# Redesigning a minibinder against a hemerythrin family protein

Our target was a hemerythrin family protein from a Rhodocyclaceae bacterium.

Target sequence: MSKVIQWSDSLDIGIPEIDSQHQGLVDTINTLWEAIIHKADAGRVTQILDELQRYVVSHFTAEEALMRVQGYPRFEEHRAEHQVFRQRIQAARQCAESGDLPQLELLRYLTDWLVRHIQGGDRDYADYFESRRRPRSMVSRFVSALTGSRA

Starting binder: SEKVRRAREALADAIKAWEENGLPPAVVARAKRVLLLLKKLPYGSPGDYARFARENGVETDNDFFEVIINLLQ

Predicted starting complex, target first:
Amino acid sequence: MSKVIQWSDSLDIGIPEIDSQHQGLVDTINTLWEAIIHKADAGRVTQILDELQRYVVSHFTAEEALMRVQGYPRFEEHRAEHQVFRQRIQAARQCAESGDLPQLELLRYLTDWLVRHIQGGDRDYADYFESRRRPRSMVSRFVSALTGSRA
Amino acid sequence: SEKVRRAREALADAIKAWEENGLPPAVVARAKRVLLLLKKLPYGSPGDYARFARENGVETDNDFFEVIINLLQ
């Protein structure tokens, strides 16, 4: 099956639970791609966008909580990037419900945004935590505990 | 203290976002319980914080970050 995002080591930031959750986001975007190329109905597309929204909310709020507790200096800038992405997904959900979604344009946006964000802002906070000598395992456990995942 | 304030703000924001987006009630309830405990932290010395942590089953020599992890379970 074709994929719109191929997972590669270039997307690893080195925190196991974060890397795992980034893989889940990639998988969900690829599921959306699959639905679109197989001409799934608006109800199915809306369902996948709902799943994406819930995953994104869980993932971003865990990252934001981590950054806040640690006093990460660029937290507000990072949160602003998260807000733009969440708002775009919300708008896409509304368009999908009305049958008005520009599907390929959305996929390009989601793909480009996610890759750029992981390689930019997410690497920046991971570097910050390493400079503060926070063990990656502790950071990973914080995210796992907060999101309730099995990491 | 500043760390406690940041943790309370972070949990409050997370709870709001999770409720608005239909995340599981168990996840929300756990976070609400931890937030309530953080709101009860006594004013004063480091000894007051250490006693509070012990009363809630957390080792007194743990880093504050580790304390949050343990309370979230």

Every structure and binding effect here was computed, not observed in an experiment.

## Lysine 3 to glutamate

We began in the binder's first helix, where Lys3 had no lasting contact with the target. With glutamate there, the design ranked about the same, and we kept lysine. Glu3 made no steady contact either, which probably explains the indifference.

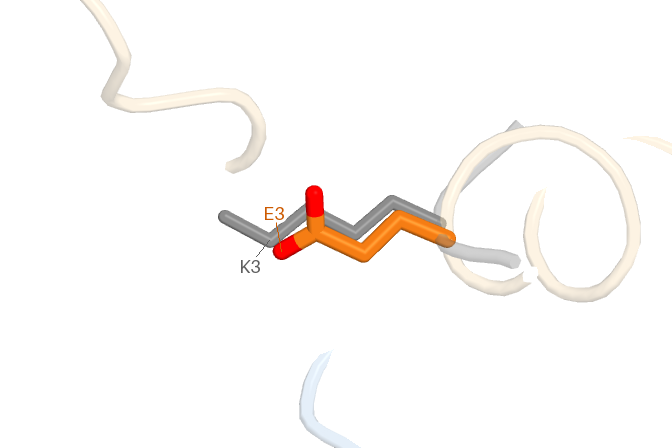
Lysine 3 to glutamate, with the old side chain gray and the new one orange; target residues, blue in these close-ups, are too distant to appear. The close-ups each come from a single predicted structure, whose polar contacts are dashed; the discussion ignores those that don't recur across predictions.

## Alanine 7 to asparagine

One turn along, Ala7 only grazed the target's Val69. Asparagine was predicted to destabilize the complex severely. No reliable binding arrangement emerged; perhaps a larger, polar group fitted poorly beside that valine.

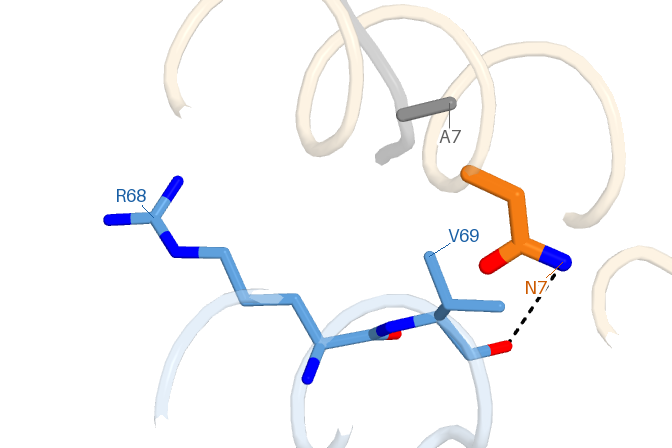
Alanine 7 to asparagine, with the target's Arg68 and Val69.

## Alanine 7 to glutamate and leucine 23 to methionine

This round changed Ala7 again, together with Leu23, a loop residue resting against the target's Arg54 and Ser58. The design ranked far worse and could not be placed with confidence. Crowding at position 7 would fit both rounds, but methionine may have contributed.

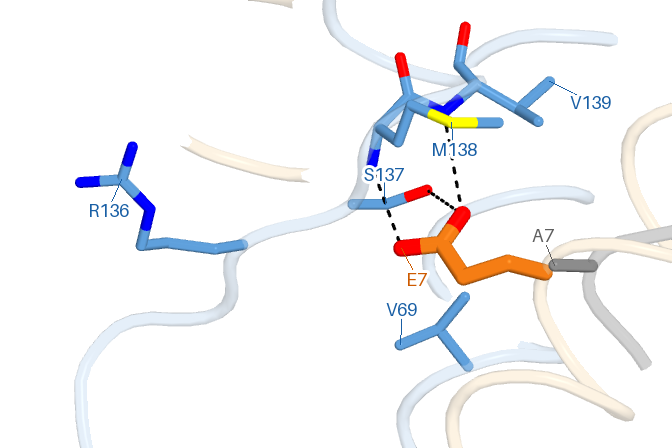
Alanine 7 to glutamate, with target residues including Val69, Met138 and Val139.

## Glycine 22 to valine

In the same loop, Gly22 just brushed the target's Arg54. With valine, the modelled interaction got much weaker and the docking became uncertain. So faint a contact hardly explains that, but glycine allows backbone turns that valine resists, so the loop may have been strained.

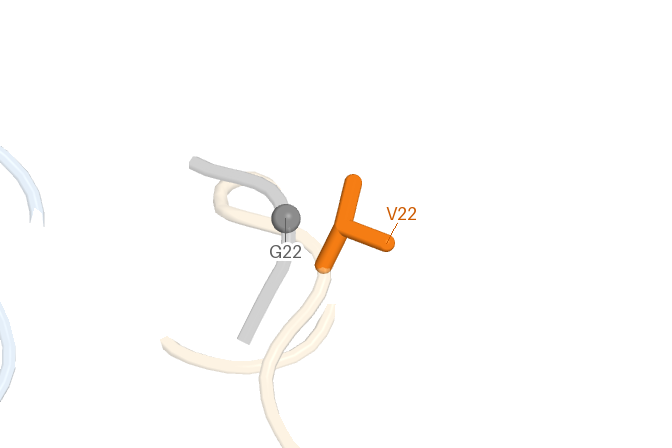
Glycine 22 to valine, with no target residue near enough to draw.

## Leucine 72 to phenylalanine

Over in the fourth helix, Leu72 lay against the target's Ala145 and Leu146. Phenylalanine ranked far worse, leaving no trustworthy model of the complex. Both side chains are hydrophobic, so the rigid ring's size or shape was the likely problem.

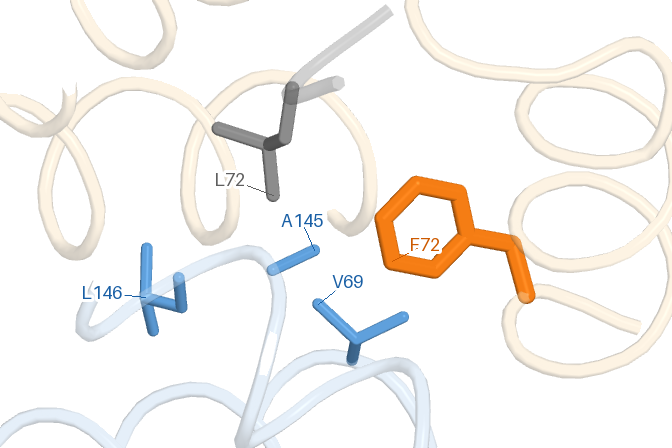
Leucine 72 to phenylalanine, laid onto the earlier pose, with the target's Val69, Ala145 and Leu146.

## Aspartate 13 to asparagine and glutamate 66 to serine

Asp13, in the first helix, formed a salt bridge with the target's Arg68, and Glu66, in the fourth, formed one with its Arg141. Together, the changes were predicted to destabilize the complex. The binder's placement became doubtful, plausibly because neutral side chains cannot balance those arginines, though we could not separate the two effects.

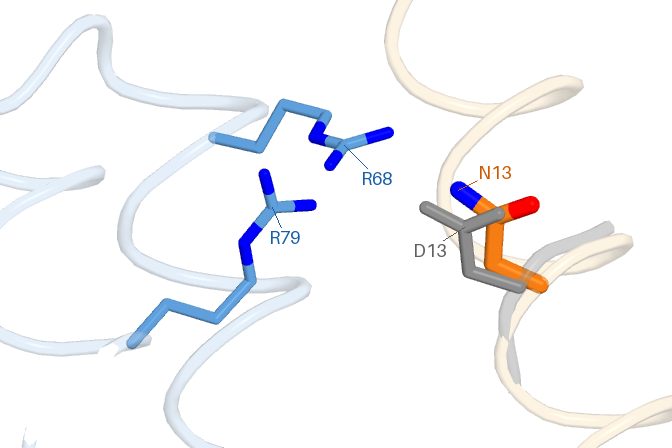
Aspartate 13 to asparagine, with the target's Arg68 and Arg79.

## Tryptophan 18 to phenylalanine

Trp18, in the first helix, hydrogen-bonded to the target's Thr61 and leaned on its Leu146. With phenylalanine, the modelled interaction got much stronger, and this became the best design so far.

Phe18 packed against both residues without the hydrogen bond. The binder's Ala14 now reached the target's Leu146, while its Arg30 and Phe64 settled against the target's Ala145, Arg30 giving up a hydrogen bond to that residue's backbone. The smaller ring probably let the surfaces fit more closely.

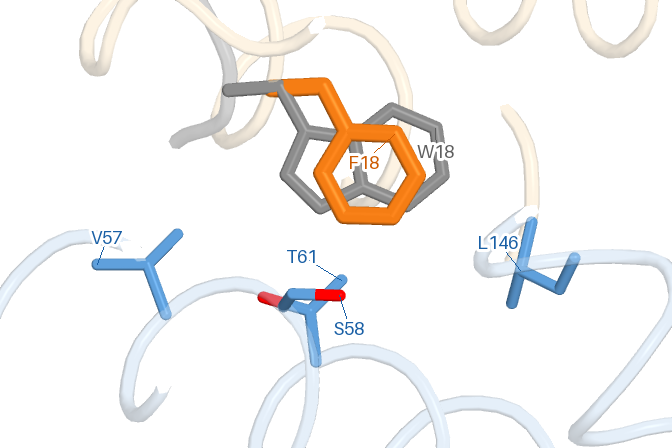
Tryptophan 18 to phenylalanine, with the target's Val57, Ser58, Thr61 and Leu146.

## Glutamate 9 to arginine

Working from the Phe18 design, we came to Glu9, which made a first-helix salt bridge to the target's Arg68. Arginine ranked worse. It put positive charge beside positive charge, and that repulsion likely outweighed a new contact between the binder's Leu71 and the target's Gln70.

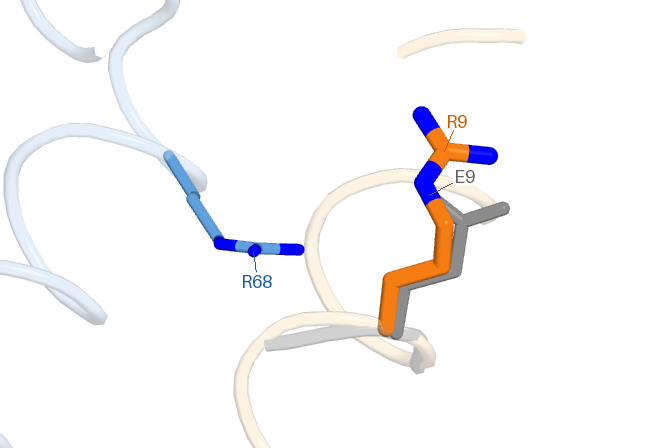
Glutamate 9 to arginine, with the target's Arg68.

## Phenylalanine 18 to serine

Back at position 18, the ring rested on the target's Thr61 and Leu146. Serine was predicted to destabilize the complex greatly. No convincing arrangement remained, presumably because such a small, polar residue could not cover the same surface.

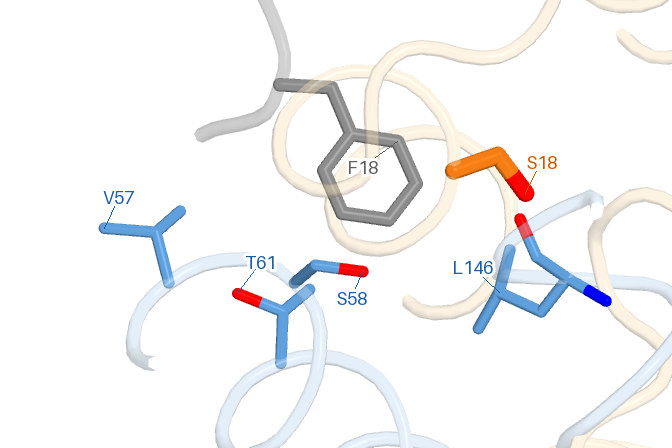
Phenylalanine 18 to serine, laid onto the earlier pose, with the target's Val57, Ser58, Thr61 and Leu146.

## Alanine 10 to lysine and alanine 14 to aspartate

Both alanines sat in the first helix, Ala10 against the target's Ala65 and Arg68, and Ala14 against its Leu146. The modelled interaction got far weaker, and the binder's position was unresolved. Either change could have forced a charge into a snug space.

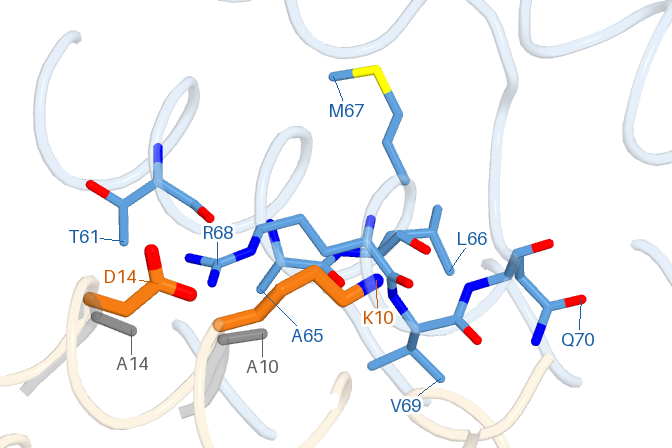
Alanine 10 to lysine and alanine 14 to aspartate, laid onto the earlier pose, with target residues including Thr61, Ala65 and Arg68.

## Glutamate 9 to aspartate

Here we shortened Glu9, the partner of the target's Arg68, while keeping its charge. The ranking barely moved, and glutamate stayed. Asp9 scarcely reached the arginine, suggesting that avoiding repulsion mattered more than this particular salt bridge.

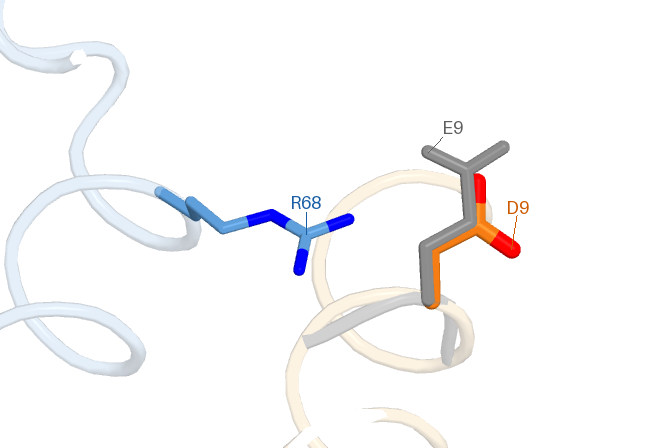
Glutamate 9 to aspartate, with the target's Arg68.

## Alanine 14 to leucine and glutamine 73 to aspartate

Ala14 touched the target's Leu146, while Gln73, at the binder's tip, skimmed its Arg134. The pair ranked far worse, with no dependable docking. Leucine may have been too bulky, but position 14 was never changed alone.

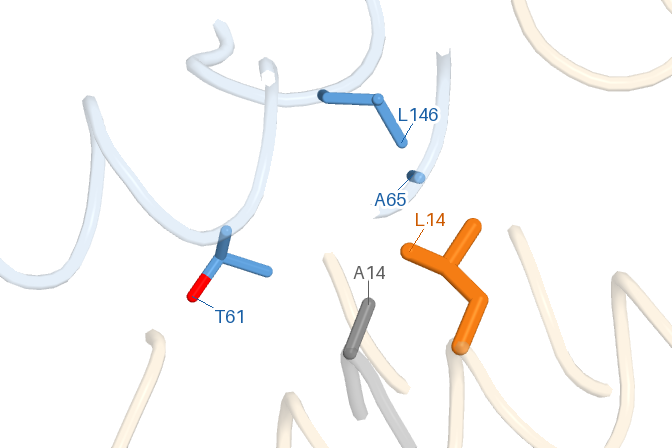
Alanine 14 to leucine, with the target's Thr61, Ala65 and Leu146.

## Proline 42 to tyrosine and arginine 51 to glutamate

Neither Pro42, in the second helix, nor Arg51, in the third, touched the target consistently. The pair was predicted to stabilize the complex, and this became the best design so far.

The new residues made no steady contact either, but the binder shifted. Its Arg6 hydrogen-bonded to the backbone of the target's Val69, its Ala17 and Leu23 met the target's Thr61 and Ser58, and its Lys3 left the like-charged target Arg134. Meanwhile, its Ala14 and Val27 lost the target's Leu146 and Thr147. The benefit was apparently indirect, and neither change could be credited alone.

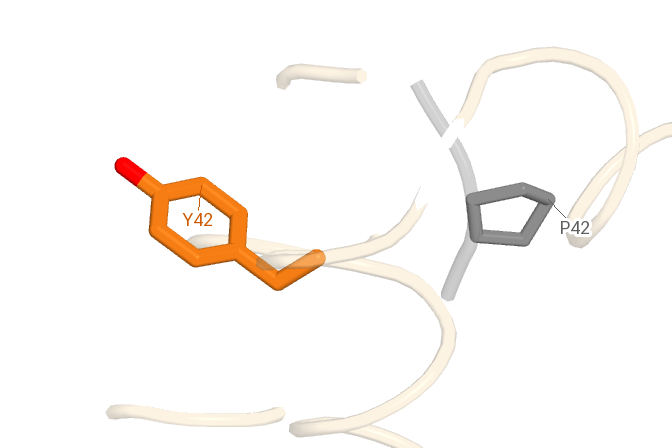
Proline 42 to tyrosine, with the old binder laid onto the new pose and no target residue near enough to draw.

## Phenylalanine 18 to tyrosine

In that design, Phe18 still lay against the target's Thr61 and Leu146. Tyrosine left the modelled interaction essentially unchanged, so we retained phenylalanine. Tyr18 kept both contacts and hydrogen-bonded to Leu146's backbone. The binder's Asn70 also bonded to the target's Arg141, while its Ala17 left Thr61. Ring fit seemed to matter more than extra hydrogen bonds.

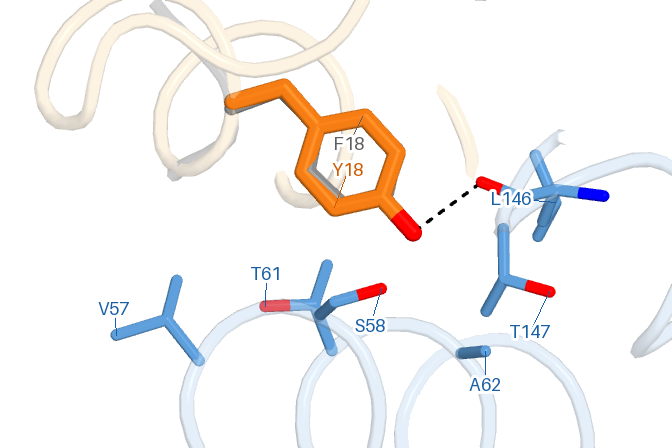
Phenylalanine 18 to tyrosine, with target residues including Ser58, Thr61 and Leu146.

## Phenylalanine 65 to arginine

Phe65, in the fourth helix, nestled against the target's Val69, Gln70 and Met138. Arginine ranked far worse. It found no stable contact, and other losses included the salt bridge from the binder's Asp61 to the target's Arg134. This largely hydrophobic patch probably could not accommodate a charge in place of the ring.

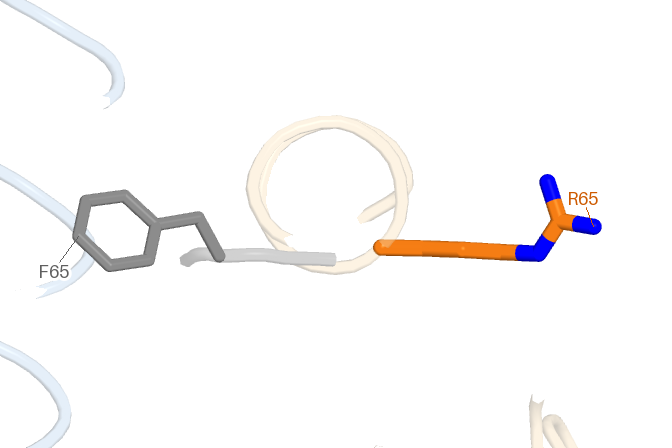
Phenylalanine 65 to arginine, with the old binder laid onto the new pose and no target residue near enough to draw.

## Proline 24 to lysine

Pro24, in the loop after the first helix, had no regular partner on the target. With lysine, the modelled interaction got stronger, making this the best design so far.

Lys24 lay along the target's Thr147 and hydrogen-bonded to its backbone, probably anchoring the loop. Nearby, the binder's Phe18 traded the target's Leu146 for Ser58, and its Leu23 traded Ser58 for Arg54 and Val57. Its Arg6 lost a hydrogen bond to the backbone of the target's Arg68.

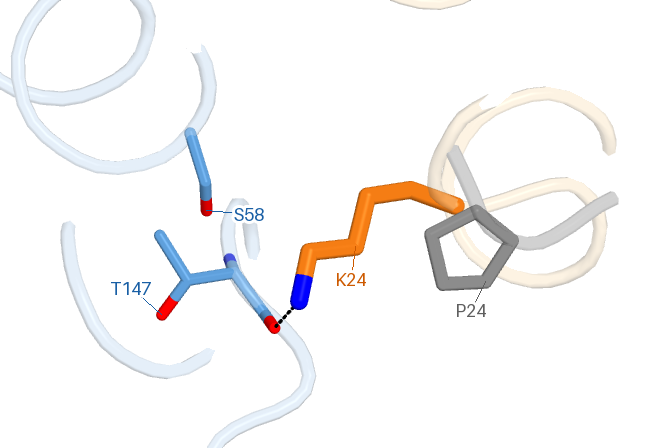
Proline 24 to lysine, with the target's Ser58 and Thr147.

## Glutamate 66 to aspartate

Glu66 still paired with the target's Arg141. Aspartate ranked about level, so glutamate remained. Asp66 preserved the salt bridge and touched the target's Met138, suggesting that either acid could reach.

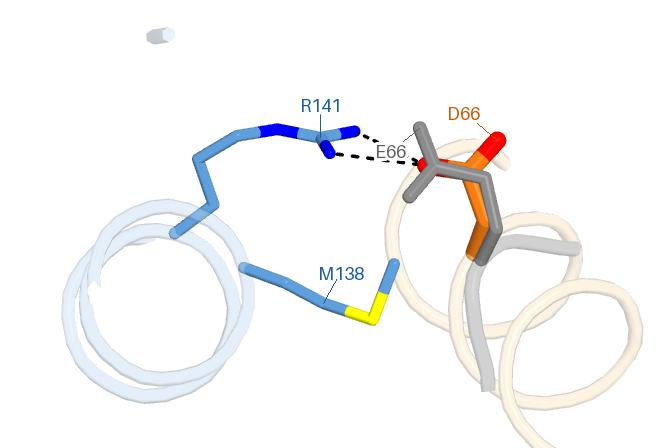
Glutamate 66 to aspartate, with the target's Met138 and Arg141.

## What this target wants from a binder

The best design overall carried tryptophan 18 to phenylalanine, proline 24 to lysine, proline 42 to tyrosine and arginine 51 to glutamate. It ranked far better than the start, with a confidently predicted interface.

Final binder: SEKVRRAREALADAIKAFEENGLKPAVVARAKRVLLLLKKLYYGSPGDYAEFARENGVETDNDFFEVIINLLQ

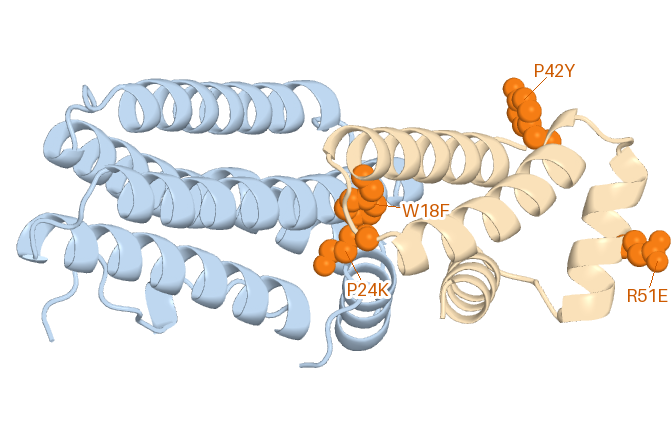
The final complex, with the target pale blue, the binder pale orange and the changed side chains as orange spheres.

The predictions favored aromatic anchors on the binder: phenylalanine or tyrosine at 18, against the target's Ser58 and Thr61, and phenylalanine at 65, against its Val69, Met138 and Phe142. The binder's Ile69 and Leu72 added packing on that same Phe142, and lysine at 24 reached the target's Thr147.

Around these, the models favored acids facing the target's arginines: binder positions 9 and 13 toward Arg68, 61 toward Arg134, and 66 toward Arg141. They also favored keeping the binder's Ala7 and Gly22 and, less certainly, Ala10 and Ala14. They argued against positive charge at 9 or 65, serine or the bulkier tryptophan at 18, and phenylalanine at 72.